Client: What surface of the target does this binder cover?

Consultant: It covers a patch of loops and neighbouring helices on a fungal O-methyltransferase, where aromatic and aliphatic side chains lie among polar and charged ones. The structures and binding effects discussed here may be plausible, but all are computed rather than measured.

Client: The target sequence is: MADIASLDRHLASLQASPTTIDLLRDLHTQALTEPPYVSTDNQPASVALDRFVALEPDKCALVYLLLRAAGARYVVEAGTSFGVSTIWLALAVGQNAGLQNSDGIVIATENEPTKASRAREHWKRAGRDVEKWIRLKEGDLRETLKTDVPEQIDFLLLDIWSALALPTLKVIKTRLKPGALIVADNVVSSKDGYADLIAYLDDPRNRFKTTTAPYSGGLLVAVYTGN

The starting minibinder, 88 residues long, is: NSFFEILMMIYEVLYEGEPLTEKELQDLRDLLIEKAKELDKENDDDDDDEEKKAEKKAYRKEFFYLLSILNRLIREEERRRRERRRRR

In silico complex, binder last:
């Protein structure tokens, strides 16, 4: 409700073509206006897979601006789903890569092949300026992130099942640059599932500094200090 | 038992135990759907504050993650069953 009323305000934070803005408006509208779940007794199981879950527009706008401010080019997204937030990440990476005359990549992750297929369709509709920056790794990210990931990671988005958040961070921890950003969604709302991640980040031996921004459900922002 | 404990139990059954039969996968899917119905009923409560609504939304996201995995496994078993029928 309130998120729909402010959707265009958050899209205004994004530097993108009108075509990409229109696509994002459509995709976020679908996620924000999704009807209540209906029993599968009357519907095939595939209806449950079509339930559209996406990172909210206000959080996407913050993440985009954080990437732009940090000059981030090597980004990992844990929990790609239908690929909506991935578009925001790819735009930031491409714009930073262009400004720095350098390369970049968004490593996207999704375990469910129907969601992965729909994400690829959305990126294709967004165009080459988005799609060219994305490499989707399908499968269990605890395995797929062990290889073919950049040696230096600027940014990690944790928008995945909360129990997988710490395992995911640990798989890529040795690749984090000092100054790398980590963002985790719903750390207050899913506090039981995030308890191990929070304990890990709060341990000074692991070299993170954190704050939780007062977005819906709590949005954790962390910096890897490296020292 | 807490909702998170139920999700962890289902995850452990899926990834820590013996491969499940199609019926067992369907039974687990039905369990998750029943819990999703309970969560949707709670989301219809007009008295919830914004923090409670955000909590319900976050748990709903985690439900659909596990449902997507179960549906993938069920489709794989349906494919294998169709292939066995073609041999006959």
């Amino acid at each position: 409700m309130a998120d729909i009323a402010s959707l265009d305000r958050h899209l205004a934070s994004l530097q993108a073509s009108p075509t990409t803005i229109d696509l994002l408006r459509d995709l976020h509208t679908q996620a924000l206006t999704e009807p209540p779940y209906v029993s599968t007794d009357n519907q095939p199981a595939s209806v449950a897979l079509d339930r559209f879950v996406a990172l909210e527009p206000d959080k996407c706008a913050l993440v985009y601006l954080l990437l732009r401010a940090a000059g981030a080019r090597y980004v990992v997204e844990a929990g790609t789903s239908f690929g909506v937030s991935t578009i925001w990440l790819a735009l930031a990476v491409g714009q930073n890569a262009g400004l720095q005359n350098s390369d970049g990549i968004v490593i996207a992750t999704e375990n469910e092949p129907t969601k992965a297929s729909r994400a690829r369709e959305h990126w294709k509709r967004a165009g080459r300026d988005v799609e060219k920056w994305i490499r989707l790794k399908e499968g269990d990210l605890r395995e797929t992130l062990k290889t073919d990931v950049p040696e230096q990671i600027d940014f990690l988005l944790l928008d995945i099942w909360s129990a997988l958040a710490l395992p995911t961070l640990k798989v890529i921890k040795t690749r984090l640059k000092p100054g790398a950003l980590i963002v985790a969604d719903n750390v207050v709302s899913s506090k039981d599932g995030y308890a191990d991640l929070i304990a890990y980040l709060d341990d000074p031996r692991n070299r993170f500094k954190t704050t939780t921004a007062p977005y819906s459900g709590g949005l954790l922002v962390a910096v890897y200090t490296g020292n | 038992n807490s909702f998170f404990e139920i999700l962890m139990m289902i995850y452990e059954v899926l990834y820590e135990g013996e491969p499940l039969t199609e019926k067992e996968l369907q039974d687990l899917r039905d369990l998750l759907i029943e819990k999703a119905k309970e969560l949707d009923k709670e989301n219809d409560d007009d008295d919830d504050d914004e923090e409670k609504k955000a909590e319900k939304k976050a748990y709903r996201k985690e439900f659909f993650y596990l449902l997507s995995i179960l549906n993938r496994l069920i489709r794989e078993e349906e494919r294998r069953r169709r292939e066995r029928r073609r041999r006959r």

What happens with Phe4Gln and Tyr65Glu in the binder?

Consultant: The pair is predicted to impair binding relative to the start. It replaces aromatic rings in the first and third helices with polar groups, which may remove useful packing surface. Neither this design nor the start has a reliable modelled position on the target, so there are no contacts to compare.

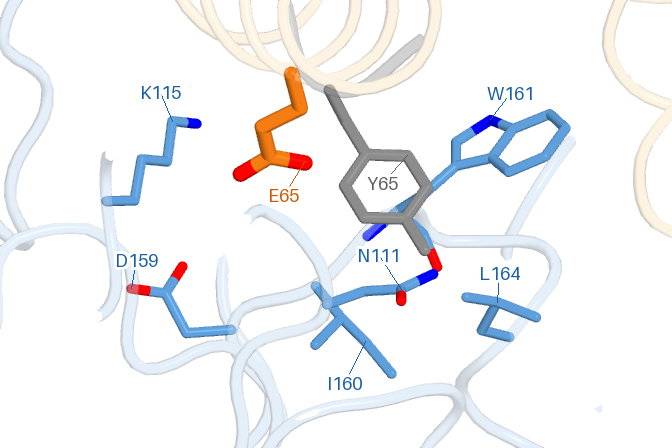
Binder swap Tyr65Glu near target Ile160 and Trp161, with the old side chain gray, the new one orange and target residues blue. The close-ups each come from a single predicted structure, whose polar contacts are dashed; a bond that most other predictions lack is treated as absent in the text.

Client: What about Met8Phe, Glu55Arg and Glu62Asp?

Consultant: That design is a predicted loss against the start. The first helix gains a ring, while the third has one charge reversed and one acid shortened. Its placement remains uncertain, leaving the cause open.

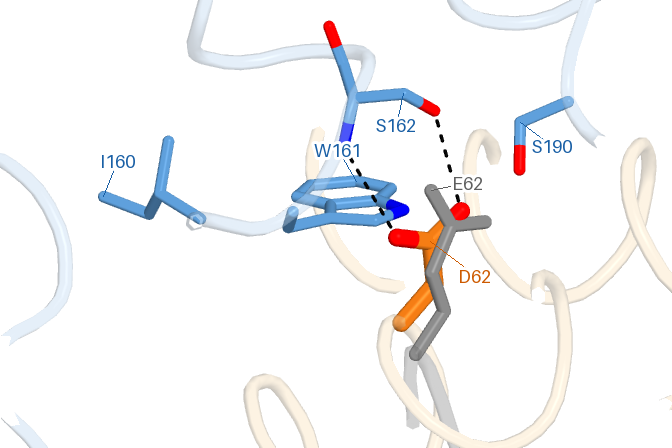
Binder swap Glu62Asp with target Trp161, Ser162 and Ser190.

Client: And Glu55Arg paired with Asp40Glu?

Consultant: Predicted binding is essentially unchanged, and the start remains the best design so far. Lengthening an acid in the second helix alongside that charge reversal still yields no dependable binding arrangement.

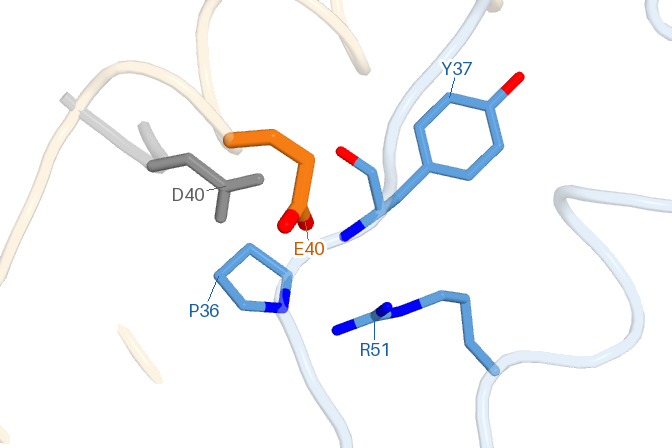
Binder swap Asp40Glu beside target Pro36, Tyr37 and Arg51.

Client: How do Phe4Arg, Arg60Met and Lys61Ala fare?

Consultant: They are predicted to be harmful. A ring in the first helix becomes a charged group, and the third helix loses two positive charges. Without a trustworthy interface, I cannot say which matters.

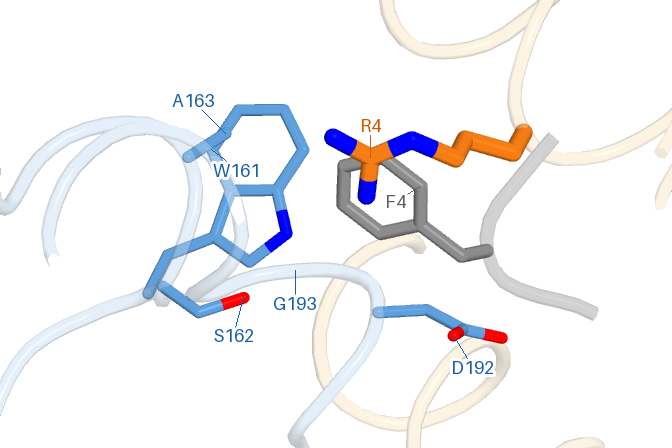
Binder swap Phe4Arg with target Trp161, Asp192 and Gly193.

Client: Suppose the swaps are Ala58Lys and Glu62Gln.

Consultant: The result is a predicted loss. Both make the third helix more positive, one by adding a long basic side chain and the other by neutralizing an acid. The modelled complex is too uncertain to explain the result.

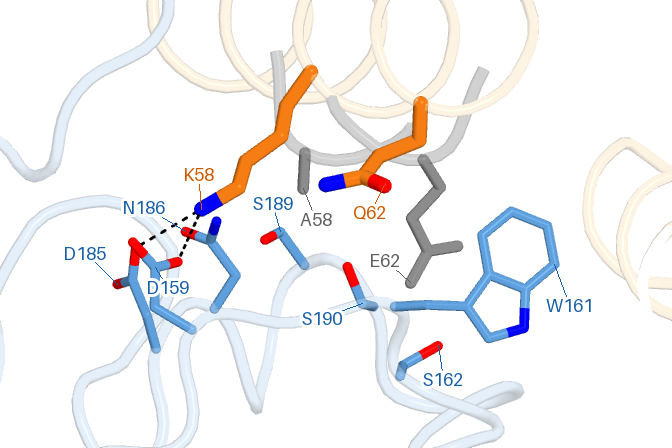
Binder swaps Ala58Lys and Glu62Gln among target Trp161, Ser162, Asn186 and Ser190.

Client: What do Leu7Lys, Ser68Tyr and Arg75Lys do?

Consultant: Together they are predicted to impair binding. The first helix trades a hydrophobic side chain for a charge, while the third gains a bulky ring and exchanges one base for another. Again, no reliable contacts account for it.

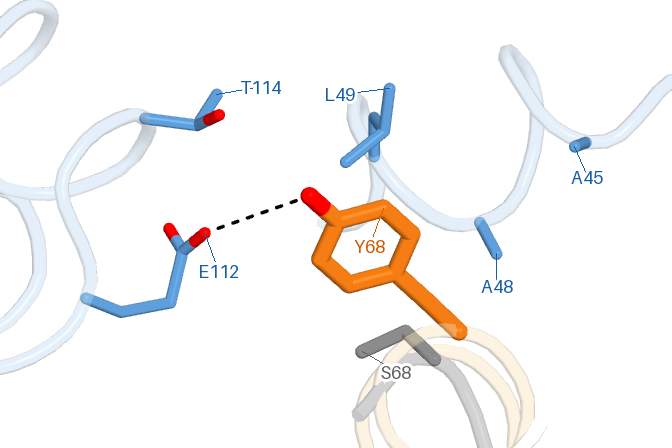
Binder swap Ser68Tyr near target Ala48, Leu49 and Glu112, with the old binder laid onto the new pose.

Client: And Tyr59Gln with Lys61Tyr?

Consultant: This is also a predicted loss, so the start is kept. The swaps move an aromatic ring along the third helix and remove a positive charge, but where the binder sits is still unresolved.

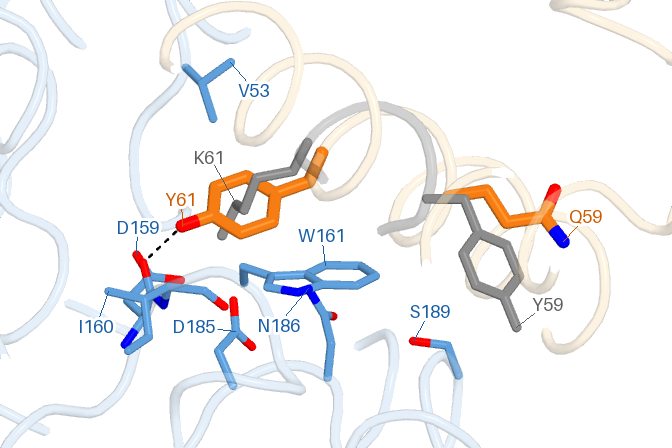
Binder swaps Lys61Tyr and Tyr59Gln with target Val53, Asp159, Asp185 and Ser189.

Client: What comes of Phe64Ile and Leu67Ile?

Consultant: They bring a large predicted gain, making this the best design so far. The binder now takes a defined position. On its third helix, Ile64 rests against target Arg51 and Val53, while Ile67 only grazes target Leu49.

Isoleucine is hydrophobic but smaller than phenylalanine, so it may fit better beside the valine and the arginine's hydrocarbon stem. The contacts point toward position 64, though neither swap appears alone. Both are carried forward.

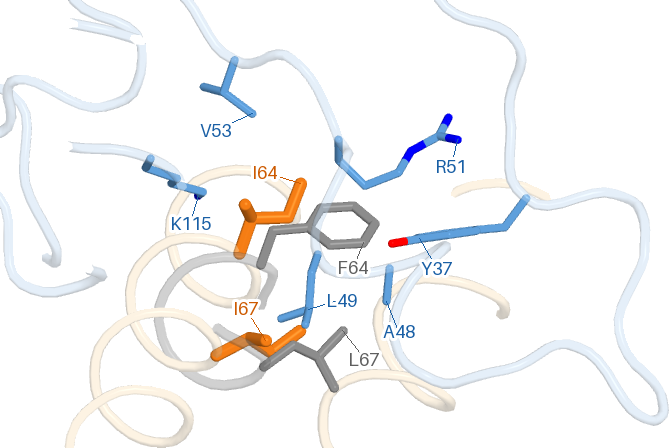
Binder swaps Phe64Ile and Leu67Ile beside target Leu49, Arg51 and Val53.

Client: From there, what about Met8Phe and Ile69Val?

Consultant: That combination is predicted to be harmful. Binder position 8 makes no lasting target contact with either side chain. Binder Ile69 lies against target Asn111 and Trp161, whereas valine, one carbon smaller, only brushes Asn111.

Elsewhere, binder Glu62 stops packing against target Ser162, and binder Arg72 against target Gly139, although binder Tyr65 picks up target Leu164. A reasonable inference is that valine leaves this spot underfilled, but an indirect effect of Phe8 remains possible.

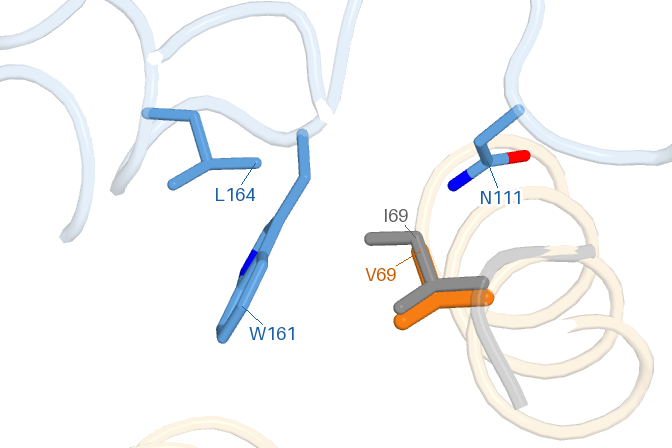
Binder swap Ile69Val with target Asn111, Trp161 and Leu164.

Client: How does a design with Ala54Gln and Ile69Lys compare?

Consultant: It shows a large predicted loss against the best design so far, and its placement becomes uncertain. Before the swaps, binder Ala54 lightly touches target Ser189, Ser216 and Gly217, and binder Ile69 meets target Asn111 and Trp161. Lysine could put a charge where compact hydrophobic packing is preferred, or glutamine could crowd the loops.

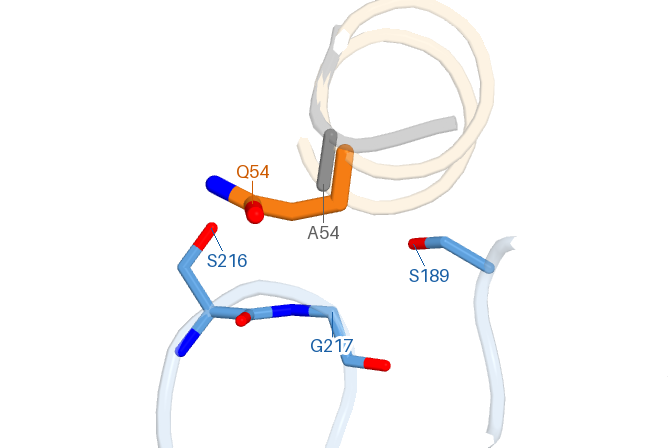
Binder swap Ala54Gln near target Ser189, Ser216 and Gly217, with the variant laid onto the earlier design's pose.

Client: What about Tyr59Glu and Glu62Asp?

Consultant: They are predicted to impair binding severely, leaving no dependable arrangement. Binder Tyr59 only skims target Ser189 and Asp192, but binder Glu62 packs against target Trp161 and Ser162. It also hydrogen-bonds to the side chain and backbone of Ser162 and to target Ser190.

Aspartate keeps the charge with less reach, so it may miss those partners. A new acid at binder position 59 might also repel target Asp192.

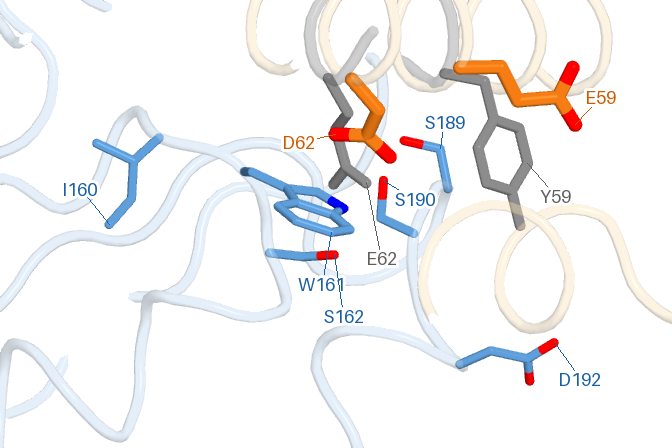
Binder swaps Glu62Asp and Tyr59Glu with target Trp161, Ser162, Ser190 and Asp192.

Client: And if Glu62Asp comes with Glu55Arg?

Consultant: A large predicted loss follows, again without a settled position. Binder Glu55 has only a glancing contact with target Ser189 to lose, so suspicion falls on the hydrogen bonds of binder Glu62. The charge reversal could still contribute.

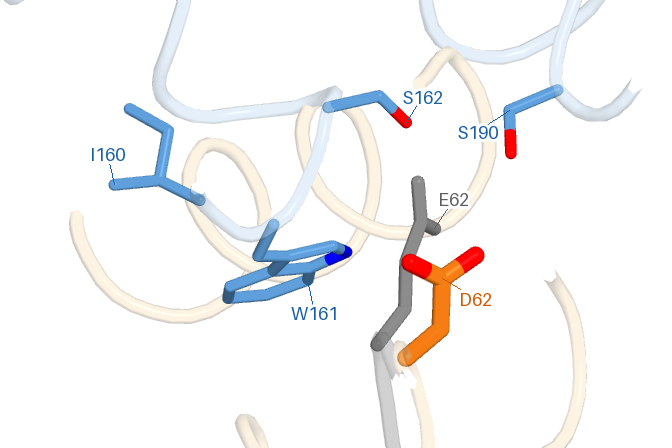
Binder swap Glu62Asp near target Trp161, Ser162 and Ser190, with the variant laid onto the earlier design's pose.

Client: What happens with Ala36Leu, Lys57His and Leu66Val?

Consultant: These swaps are predicted to improve binding, and all three are carried into the best design so far. Binder Lys57 forms a salt bridge with target Glu56; histidine instead hydrogen-bonds to that acid and lies against target Met1.

Binder position 36, in the second helix, keeps its contact with target Tyr37, and position 66, in the third, stays on target Trp161. Leucine may cover the tyrosine more fully, and histidine may usefully combine packing with polar bonding, but the credit cannot be divided.

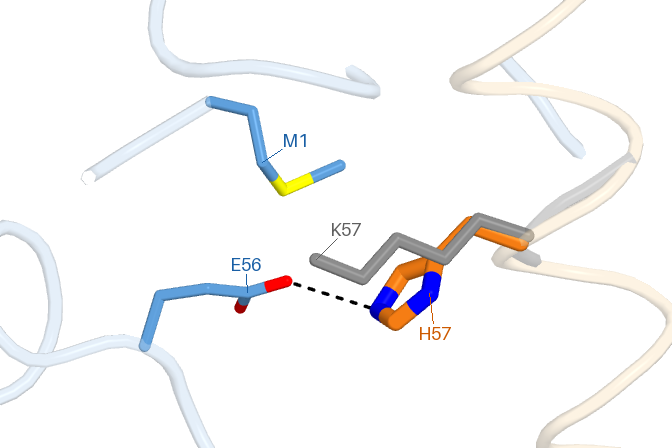
Binder swap Lys57His with target Met1 and Glu56.

Client: How about Phe4Tyr, Lys61Arg and Arg75Lys?

Consultant: They are predicted to be harmless but offer no clear gain, so they are not kept. Either ring at binder position 4 rests on target Asp192 and Gly193. At binder position 61, arginine retains the packing against target Val53 and the salt bridge to Asp159, but trades the bridge to Asp185 for a hydrogen bond to the backbone of Ala54.

Binder Lys75 preserves the salt bridge to target Glu112 and the hydrogen bond to Thr114, losing the packing against Pro113. Conserving each side chain's character seems to preserve most of its role.

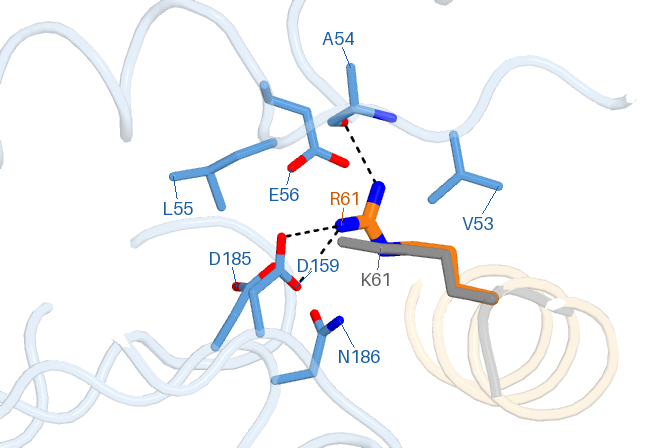
Binder swap Lys61Arg among target Val53, Ala54, Asp159 and Asp185.

Client: And Glu62Asp, Val66Phe and Asn71Asp?

Consultant: That design is predicted to be very harmful to binding. Binder Asp62 still touches target Trp161, but loses the packing against Ser162 and the hydrogen bonds to Ser162 and Ser190. Binder positions 66 and 71 stay against target Trp161 and Leu49, respectively.

Contacts shift along the first helix too. Binder Met8 gains target Trp161, binder Tyr11 leaves target Ala163 to pack and hydrogen-bond with Arg142, and binder Tyr15 loses target Trp161 and Leu164. The shorter acid probably cannot reach the serines, though the bulky Phe66 or the new charge at 71 may share the blame.

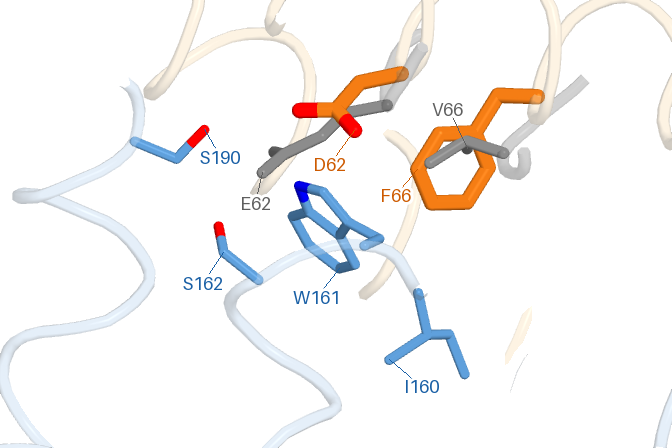
Binder swaps Glu62Asp and Val66Phe with target Ile160, Trp161, Ser162 and Ser190.

Client: Which design is best overall?

Consultant: The one combining Ala36Leu, Lys57His, Phe64Ile, Leu66Val and Leu67Ile, with a large predicted gain over the start and a confidently modelled interface. Its sequence is: NSFFEILMMIYEVLYEGEPLTEKELQDLRDLLIEKLKELDKENDDDDDDEEKKAEKHAYRKEFIYVISILNRLIREEERRRRERRRRR

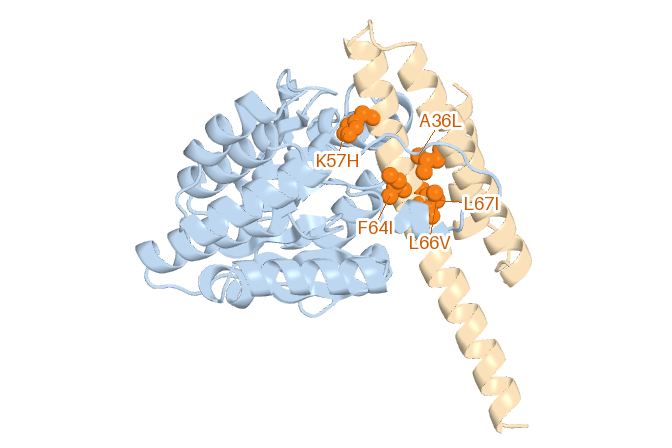
The whole final complex, with the target pale blue, the binder pale orange and the side chains that differ from the start as orange spheres.

Client: So what does this target want from a binder?

Consultant: The predictions favor a hydrophobic and aromatic surround for target Trp161, supplied by binder Leu7, Tyr11, Tyr15, Tyr65, Val66 and Ile69. They also favor the isoleucine pair at binder positions 64 and 67, facing target Arg51, Val53 and Ala48. Binder Leu36 on target Tyr37 and binder His57 by target Glu56 are favored as a set with Val66.

Among polar contacts, the modelled interface uses glutamate at binder position 62 to reach target Ser162 and Ser190. It places positive side chains at binder position 61, facing target Asp159 and Asp185, and at 75, facing target Glu112. Lysine or arginine appears acceptable at both, as does phenylalanine or tyrosine at binder position 4.

The predictions argue against shortening binder Glu62 and against making binder Ile69 smaller or charged. Those swaps always come with others, so the warnings are inferences, but every design containing one is a predicted loss.